A nanobody against the bacterial protein XisI, one round of replacements at a time

The target is XisI, a protein from bacteria; the sequence used here may be only one domain of it. The binder is a nanobody, a single antibody domain that meets its target mainly through three loops, CDR1, CDR2 and CDR3. Residues are numbered sequentially along each chain, not by an antibody numbering scheme.

Target sequence: MDSNSIKQYQACIKQLLSEYETLNTDWSTIETIFDDIQMRYLVLRIGWNNQQRIHLCLIHIDIKDDMVVIQANNTEDMLDDELVALGIPHEKIFPGILPPNIQEHLKHGKLG

Starting nanobody: EVQLVESGGGLVQAGGSLRLSCAASGSTSNFFRVGWYRQAPGKQRVVVASISSKGNIIYSNSVKGRFTISRDNAKNTVYLQMNSLKPEDTAVYYCWLRLDVNLSYWGQGTQVTVSS

Predicted starting complex, target first:
Amino acid sequence: MDSNSIKQYQACIKQLLSEYETLNTDWSTIETIFDDIQMRYLVLRIGWNNQQRIHLCLIHIDIKDDMVVIQANNTEDMLDDELVALGIPHEKIFPGILPPNIQEHLKHGKLG
Amino acid sequence: EVQLVESGGGLVQAGGSLRLSCAASGSTSNFFRVGWYRQAPGKQRVVVASISSKGNIIYSNSVKGRFTISRDNAKNTVYLQMNSLKPEDTAVYYCWLRLDVNLSYWGQGTQVTVSS
């Protein structure tokens, strides 16, 4: 993946994840963490529900090994479809949340 | 708390057009995303188009260039203009609104049937 493609993918990811910044509630805030050096992009929900501490990773996306890797998605959104619509090729998006044996089968095209 | 009422579905010949409407009642000024999903018989429900509270619009690749989503803020209504319809567009179309990452409301769905 060349430098211009990486910058484009980073911009797409940050554009998508910044939308979640509107989701503050009376009991929680959204914190986005965009690390362009390590190529890690996170959306966290942080707060208190009554006396219970809330600290949740809603979304975690990495760029690694020439791929956009979805490491966590604790939302009902179809992140892969949204990234494709923003300009990231479908073949560059990888479901990092799947078990390693399933990931290996997807790389070889044996499982859908 | 939020109710969605869809309209505009029906039977249309290939190449034709339909306009779907979704009127939202209740607290919609703080929405996160709103849009349309569709479900063809025997298939998973998939996204067609959405518009976010920041105004960002997303289309699935299968409808890009043919469908247009829009929102009338004064009427709390979301529209889907569907042009150049194909038999593959035949599905139940669901209006959908998300207030938070896991808080969604769905309409009852409206049938769109495209005959060849």
């Amino acid at each position: 993946m060349d430098s211009n493609s990486i910058k484009q993918y980073q911009a797409c990811i940050k554009q998508l994840l910044s939308e979640y910044e509107t989701l503050n509630t009376d009991w929680s805030t959204i914190e986005t963490i965009f690390d362009d050096i390590q190529m890690r992009y996170l959306v966290l929900r942080i707060g208190w529900n009554n006396q219970q501490r809330i600290h949740l990773c809603l979304i975690h996306i990495d760029i690694k090994d020439d791929m956009v890797v979805i490491q966590a998605n604790n939302t009902e959104d179809m992140l892969d479809d949204e990234l494709v619509a923003l300009g990231i090729p479908h073949e560059k998006i990888f479901p990092g949340i799947l078990p390693p044996n399933i990931q290996e089968h997807l790389k070889h095209g044996k499982l859908g | 708390e939020v109710q969605l009422v869809e309209s505009g579905g029906g039977l249309v010949q290939a190449g034709g057009s339909l306009r779907l409407s979704c009127a939202a009642s209740g607290s919609t000024s703080n929405f996160f995303r709103v849009g349309w999903y569709r479900q063809a018989p025997g298939k998973q429900r998939v996204v067609v188009a959405s518009i976010s509270s920041k105004g960002n619009i997303i289309y699935s690749n299968s409808v890009k260039g043919r469908f247009t989503i829009s929102r009338d803020n004064a009427k709390n209504t979301v529209y889907l203009q569907m042009n150049s319809l194909k038999p593959e567009d035949t599905a139940v179309y669901y209006c959908w609104l998300r207030l938070d990452v896991n808080l969604s409301y769905w309409g009852q769905g409206t049938q769109v049937t495209v005959s060849s």

The site on the target is built from several pieces. One helix supplies S18, E19, Y20 and T22, with L23 just beyond it. A loop supplies T75, E76 and D77, a second helix supplies E82 and A85, and two strands contribute R45 and L58. Much of this surface is acidic, but Y20, L23 and L58 offer greasy patches, and R45 is a lone positive charge among the contacts. Both the structures and the outcomes described here are computed, with each predicted complex judged at its binding interface; nothing has been measured.

In the starting model, CDR1 of the nanobody places F32 against the target's E19, Y20 and L23, while R33 pairs with the acids D77 and E82 and hydrogen-bonds to Y20. In CDR2, S52, K54 and N56 gather around E19, and I58 rests on E82 and A85. In CDR3, R98 pairs with E76 and D77, D100 pairs with R45, V101 sits among Y20, L58 and T75, and S104 hydrogen-bonds to E76. This is the first working design, and each round below is compared with the working design of its moment.

The first round makes two replacements, R to F at position 33 in CDR1 and N to R at position 102 in CDR3. Predicted binding is greatly reduced, and the working design stays as it was. R33 had paired with the target's D77 and E82, whereas N102 only grazed E76. The variant gives no reliable predicted pose, so its new contacts can't be read. Phenylalanine has no charge to offer the two acids, which probably hurts, but the pair of edits is not separated here.

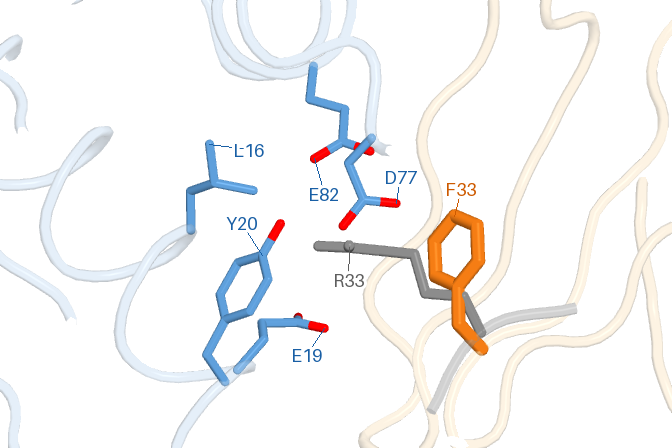
R to F at position 33, laid onto the earlier pose, near target residues L16, E19, Y20, D77 and E82; the old side chain is gray, the new one orange and the target blue. Here and below, any dashes link polar atoms that lie close in one sampled model; the text counts only contacts that most of the models share.

The next round changes two CDR3 residues, R to N at position 98 and V to T at position 101. Together they are predicted to impair binding severely, so neither is kept. R98 had bridged to the target's E76 and D77, and V101 had nestled against Y20, L58 and T75. No dependable pose emerges for the variant. Asparagine is neutral and threonine more polar than valine, so a charge pairing and a greasy contact are both likely weakened, in shares that remain unknown.

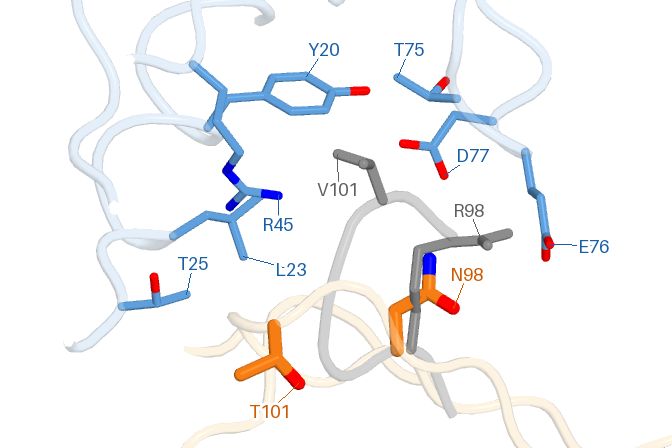
R to N at position 98 and V to T at position 101, laid onto the earlier pose, near target residues Y20, L23, T25, R45, T75, E76 and D77.

A single replacement follows, D to N at position 100 in CDR3. Predicted binding is again much reduced, and D100 remains. That aspartate had formed a salt bridge with the target's R45. Asparagine is similar in size but carries no charge, so the loss of this pairing is the likely reason, although the variant's own pose is too uncertain to show it.

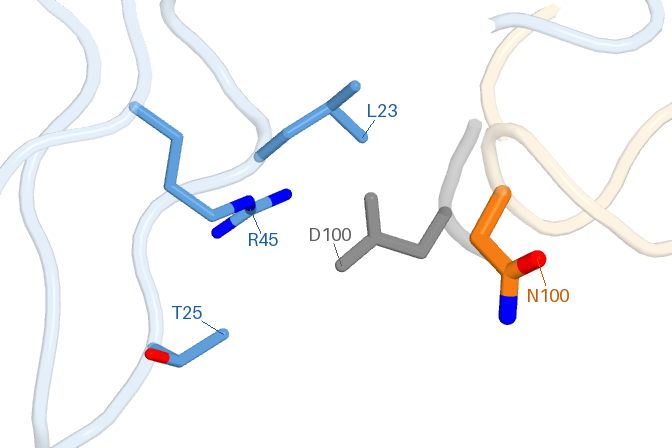
D to N at position 100, near target residues L23, T25 and R45.

R to F at position 33 returns in the next round, now joined by K to L at position 54 in CDR2. The outcome is a large predicted loss, and the working design is unchanged. K54 had hydrogen-bonded to the backbone of the target's S18 and lain against E19 and T22, while R33 held its two acids. Both replacements exchange a positive charge for a greasy side chain on an acidic surface, a plausible cause, but without a trustworthy pose or a separate test the blame can't be divided.

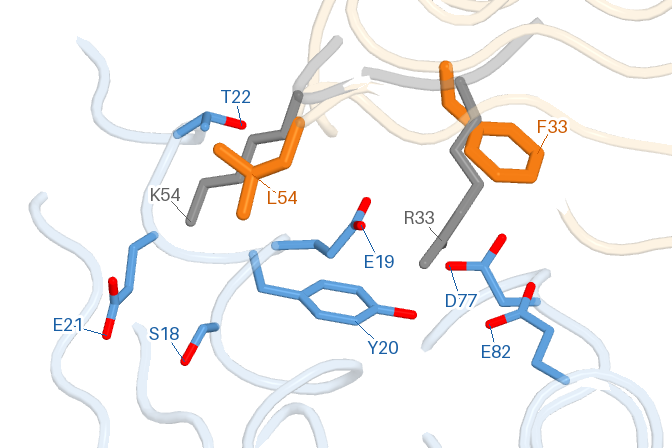
R to F at position 33 and K to L at position 54, laid onto the earlier pose, near target residues S18, E19, Y20, E21, T22, D77 and E82.

Then comes F to E at position 32 in CDR1. Predicted binding is reduced, and F32 stays. The phenylalanine had covered the target's E19, Y20 and L23. Glutamate gives up the aromatic ring and brings a negative charge close to E19, a poor match on both counts, though the model settles on no clear pose for it.

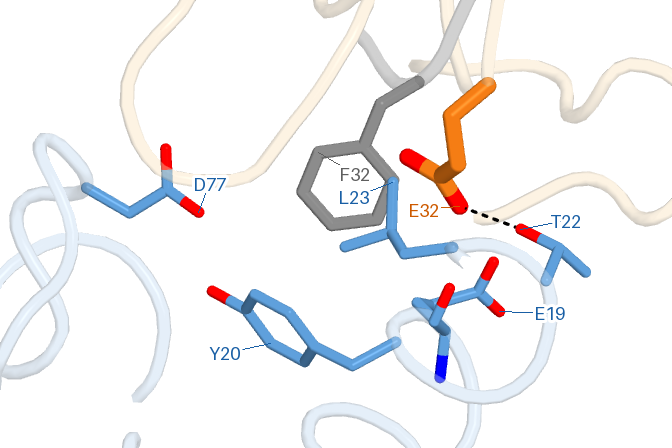
F to E at position 32, near target residues E19, Y20, T22, L23 and D77.

In the following round, V to N at position 101 is tried alone. It too is predicted to impair binding, and it is not carried forward. V101 had packed against the target's Y20, L58 and T75, and its backbone had hydrogen-bonded with the backbone of E76. Asparagine is polar where valine is greasy, which probably suits this pocket less well; its new contacts are not reliably modelled.

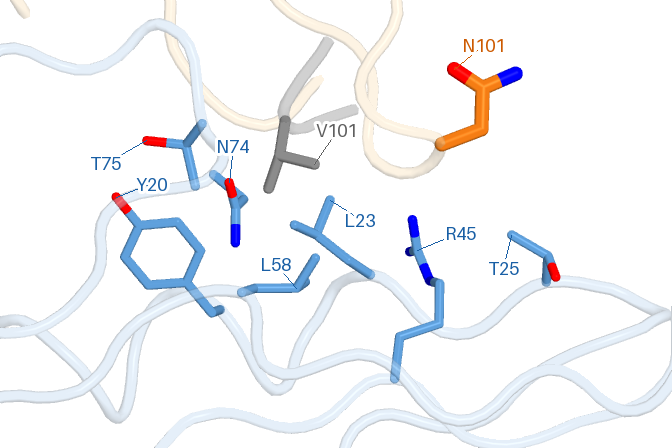
V to N at position 101, laid onto the earlier pose, near target residues Y20, L23, T25, R45, L58, N74 and T75.

Two neighbors in CDR1 change together next, F to L at position 32 and R to D at position 33. Predicted binding falls sharply, and both original residues are retained. F32 had its aromatic contact with the target's E19, Y20 and L23, and R33 its pairing with D77 and E82. Aspartate reverses the charge facing those acids, so repulsion is a likely contributor. What leucine does on its own can't be told, as the pose is unclear.

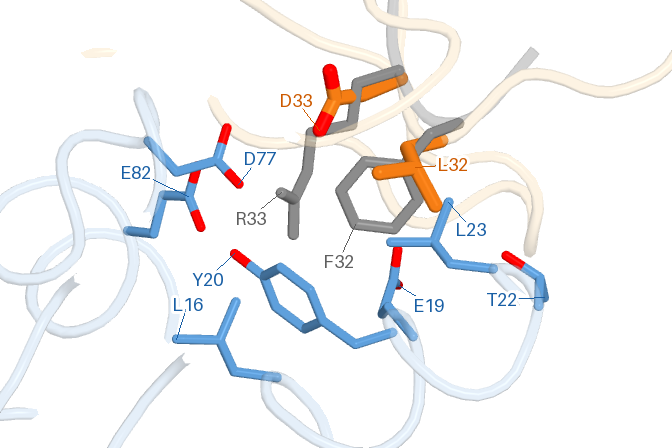
F to L at position 32 and R to D at position 33, laid onto the earlier pose, near target residues L16, E19, Y20, T22, L23, D77 and E82.

The next replacement is N to M at position 56 in CDR2. Predicted binding is improved by a wide margin, and M56 joins the working design. N56 had hydrogen-bonded to the target's E19 and leaned on it. M56 gives up that hydrogen bond but packs against both Q15 and E19. The longer, greasier side chain probably gains more from covering this part of the helix than the asparagine did from its polar contact.

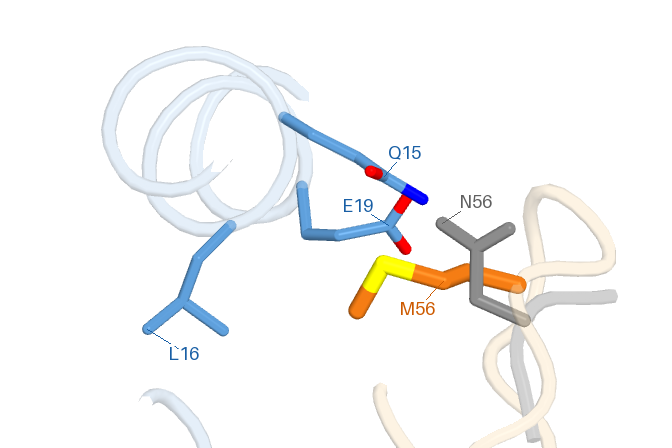
N to M at position 56, near target residues Q15, L16 and E19.

With M56 in place, the next round combines S to D at position 52 in CDR2 with L to Y at position 99 in CDR3. This pair is predicted to impair binding strongly, and neither edit is kept. S52 had hydrogen-bonded to the target's E19, while L99 made only slight contact with L23. Aspartate puts a negative charge beside a glutamate, which may well explain part of the loss; the share due to tyrosine is unknown, and the pose is not dependable.

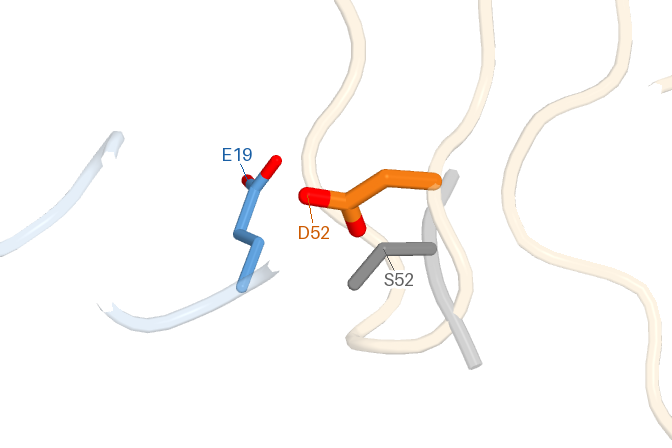
S to D at position 52, near target residue E19.

K to L at position 54 now gets a round to itself. Predicted binding is essentially unchanged, and K54 is retained. Leucine keeps the packing against the target's E19 and T22 but loses the lysine's hydrogen bond to the backbone of S18. The retained packing may roughly make up for the lost polar contact. The result also suggests that the earlier loss with R to F at position 33 owed little to this edit, although the two tests were made in different working designs.

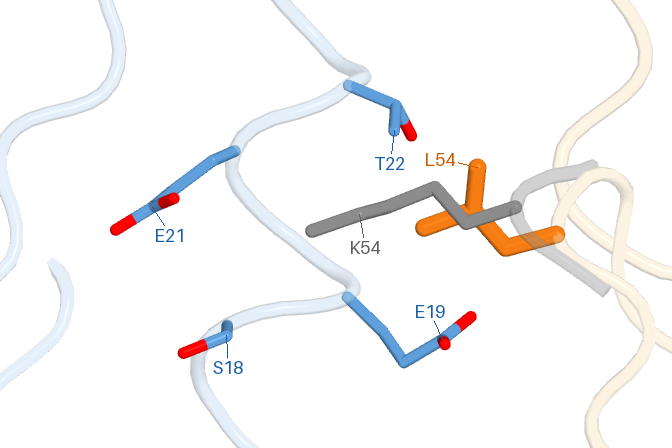
K to L at position 54, near target residues S18, E19, E21 and T22.

CDR3 is the subject again, with D to E at position 100 and N to Y at position 102. Predicted binding is reduced, and the original pair stays. E100 still bridges to the target's R45, and Y102 even adds contacts, packing on N74, T75 and E76 and hydrogen-bonding to the backbone of N74. However, the neighboring V101 no longer packs on L58. That may be part of the cost, but the round doesn't show which edit causes it.

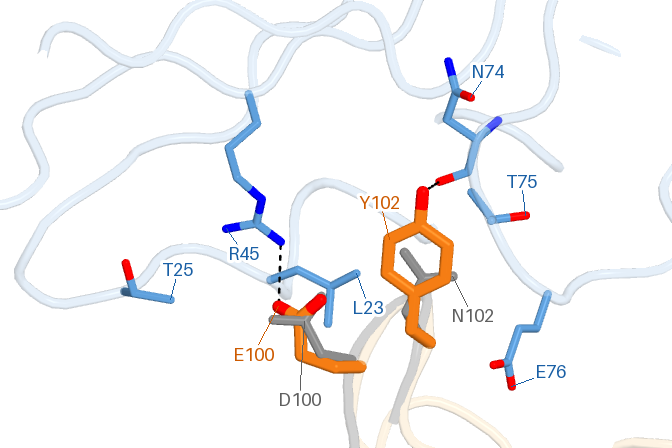
D to E at position 100 and N to Y at position 102, near target residues L23, T25, R45, N74, T75 and E76.

The next round pairs T to I at position 28 in CDR1 with S to Y at position 52 in CDR2. Predicted binding is improved, and both edits enter the working design beside M56. Y52 replaces the serine's hydrogen bond to the target's E19 with packing on L16 and E19 and a hydrogen bond to E82. Its neighbor S53 also gains hydrogen bonds to E19 and T22. A large aromatic side chain that can still hydrogen-bond plausibly suits this mixed surface. Position 28 has no steady contact with the target before or after, so its share is unclear.

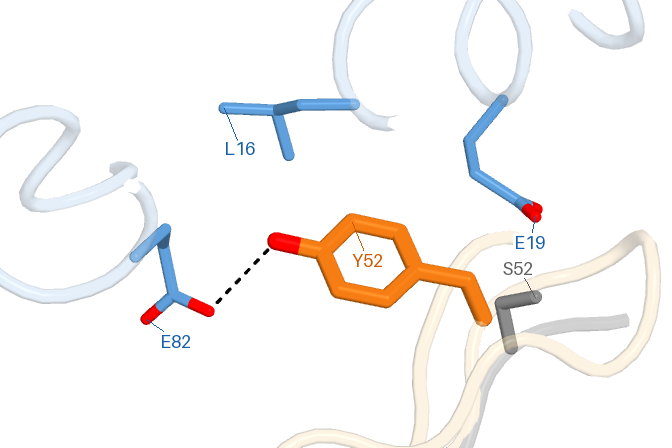
S to Y at position 52, near target residues L16, E19 and E82.

Position 32 is revisited with F to I. The predicted loss is large, and F32 remains. Isoleucine still packs on the target's Y20 and L23 but no longer on E19. It is greasy enough, yet smaller and not aromatic, so the phenylalanine ring itself seems to matter here.

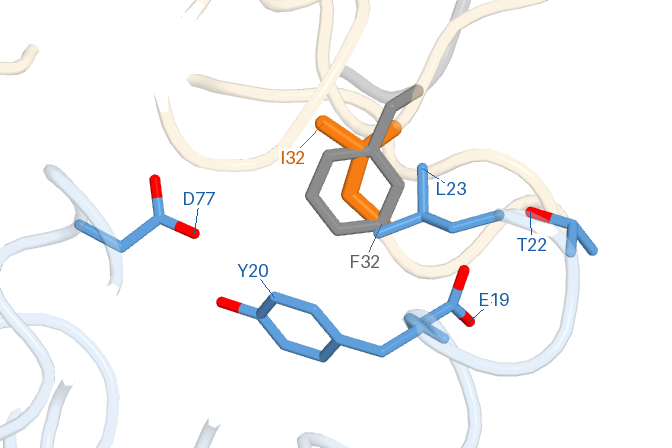
F to I at position 32, near target residues E19, Y20, T22, L23 and D77.

I to V at position 58 in CDR2 and N to K at position 102 in CDR3 are then made together. The pair is predicted to improve binding, and both are carried forward. V58, being smaller, touches the target's E82, A85 and L86 only lightly, where I58 had packed on A85 and L86. K102 packs on E76, as N102 did. A positive charge beside that glutamate is a plausible source of the gain, but the round can't separate it from the change at position 58.

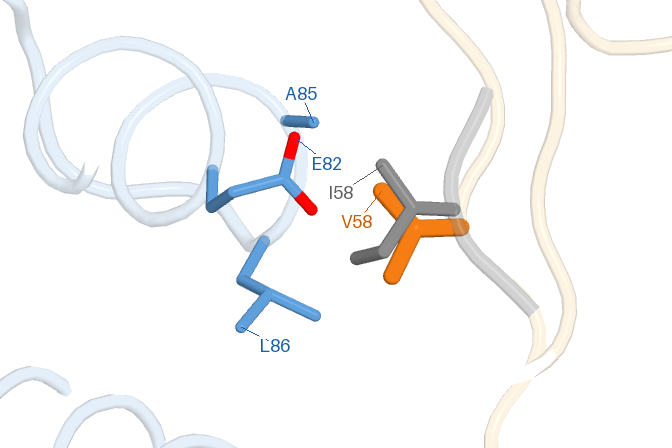
I to V at position 58, near target residues E82, A85 and L86.

V to I at position 34 in CDR1 comes next. Predicted binding is unchanged, so V34 stays. Neither side chain has a steady contact with the target, which fits the absence of any clear effect.

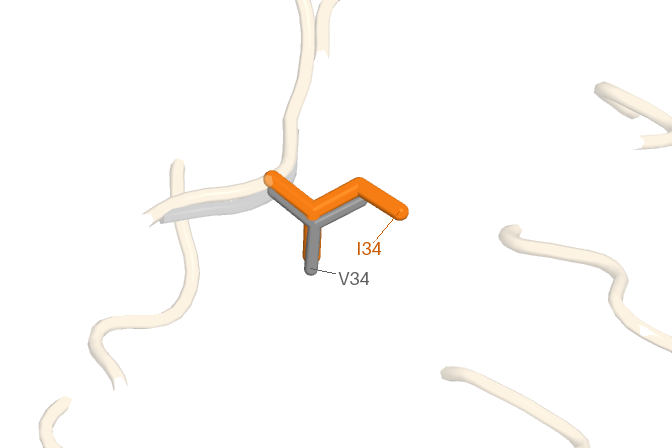
V to I at position 34, with no target residue close enough to be drawn.

The next replacement is D to A at position 100. Predicted binding is reduced, and D100 is kept. Alanine can't form the salt bridge to the target's R45 and only grazes L23, while V101 loses its packing on Y20. As with asparagine, removing the negative charge is the likely root of the loss.

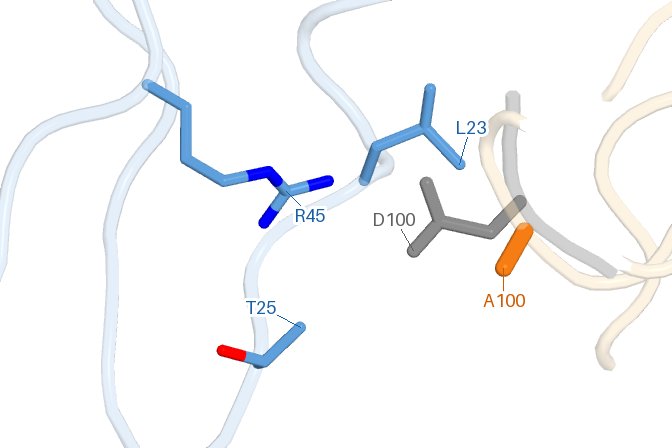
D to A at position 100, near target residues L23, T25 and R45.

The rounds end here, and the best design is the one carrying I28, Y52, M56, V58 and K102. Its predicted binding is far better than that of the starting nanobody.

Final nanobody: EVQLVESGGGLVQAGGSLRLSCAASGSISNFFRVGWYRQAPGKQRVVVASIYSKGMIVYSNSVKGRFTISRDNAKNTVYLQMNSLKPEDTAVYYCWLRLDVKLSYWGQGTQVTVSS

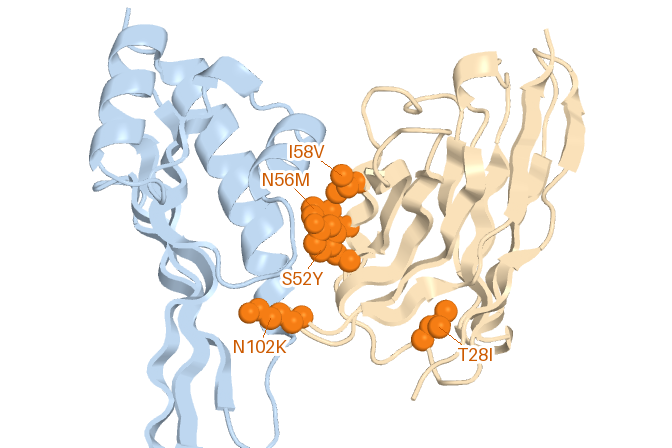
The whole final complex, with the target in pale blue, the nanobody in pale orange and the side chains that differ from the start as orange spheres.

What this target wants from a binder, as far as these predictions show, is a greasy and aromatic core framed by well-placed charges. At position 32 they favor phenylalanine against the target's E19, Y20 and L23; glutamate and isoleucine each do worse alone. At position 33 they favor arginine facing D77 and E82, though every replacement there came with a partner. Position 100 calls for a negative charge opposite R45, since asparagine and alanine both lose; glutamate keeps the bridge but was tested only beside another edit, in a round that did worse. Position 101 favors a small greasy side chain near Y20, L58 and T75, and asparagine there is a poor substitute.

Along the helix containing Q15, L16 and E19, the predictions favor reach and surface coverage: methionine at position 56 is the clearest single gain, and tyrosine at position 52 is promising, though it arrived with a second edit. Lysine at position 102, near E76, is also promising but unproven alone. Position 54 tolerates either lysine or leucine. The main things to avoid are negative charges facing the target's acids, the loss of the charge that pairs with R45, and polar side chains in the greasy pocket.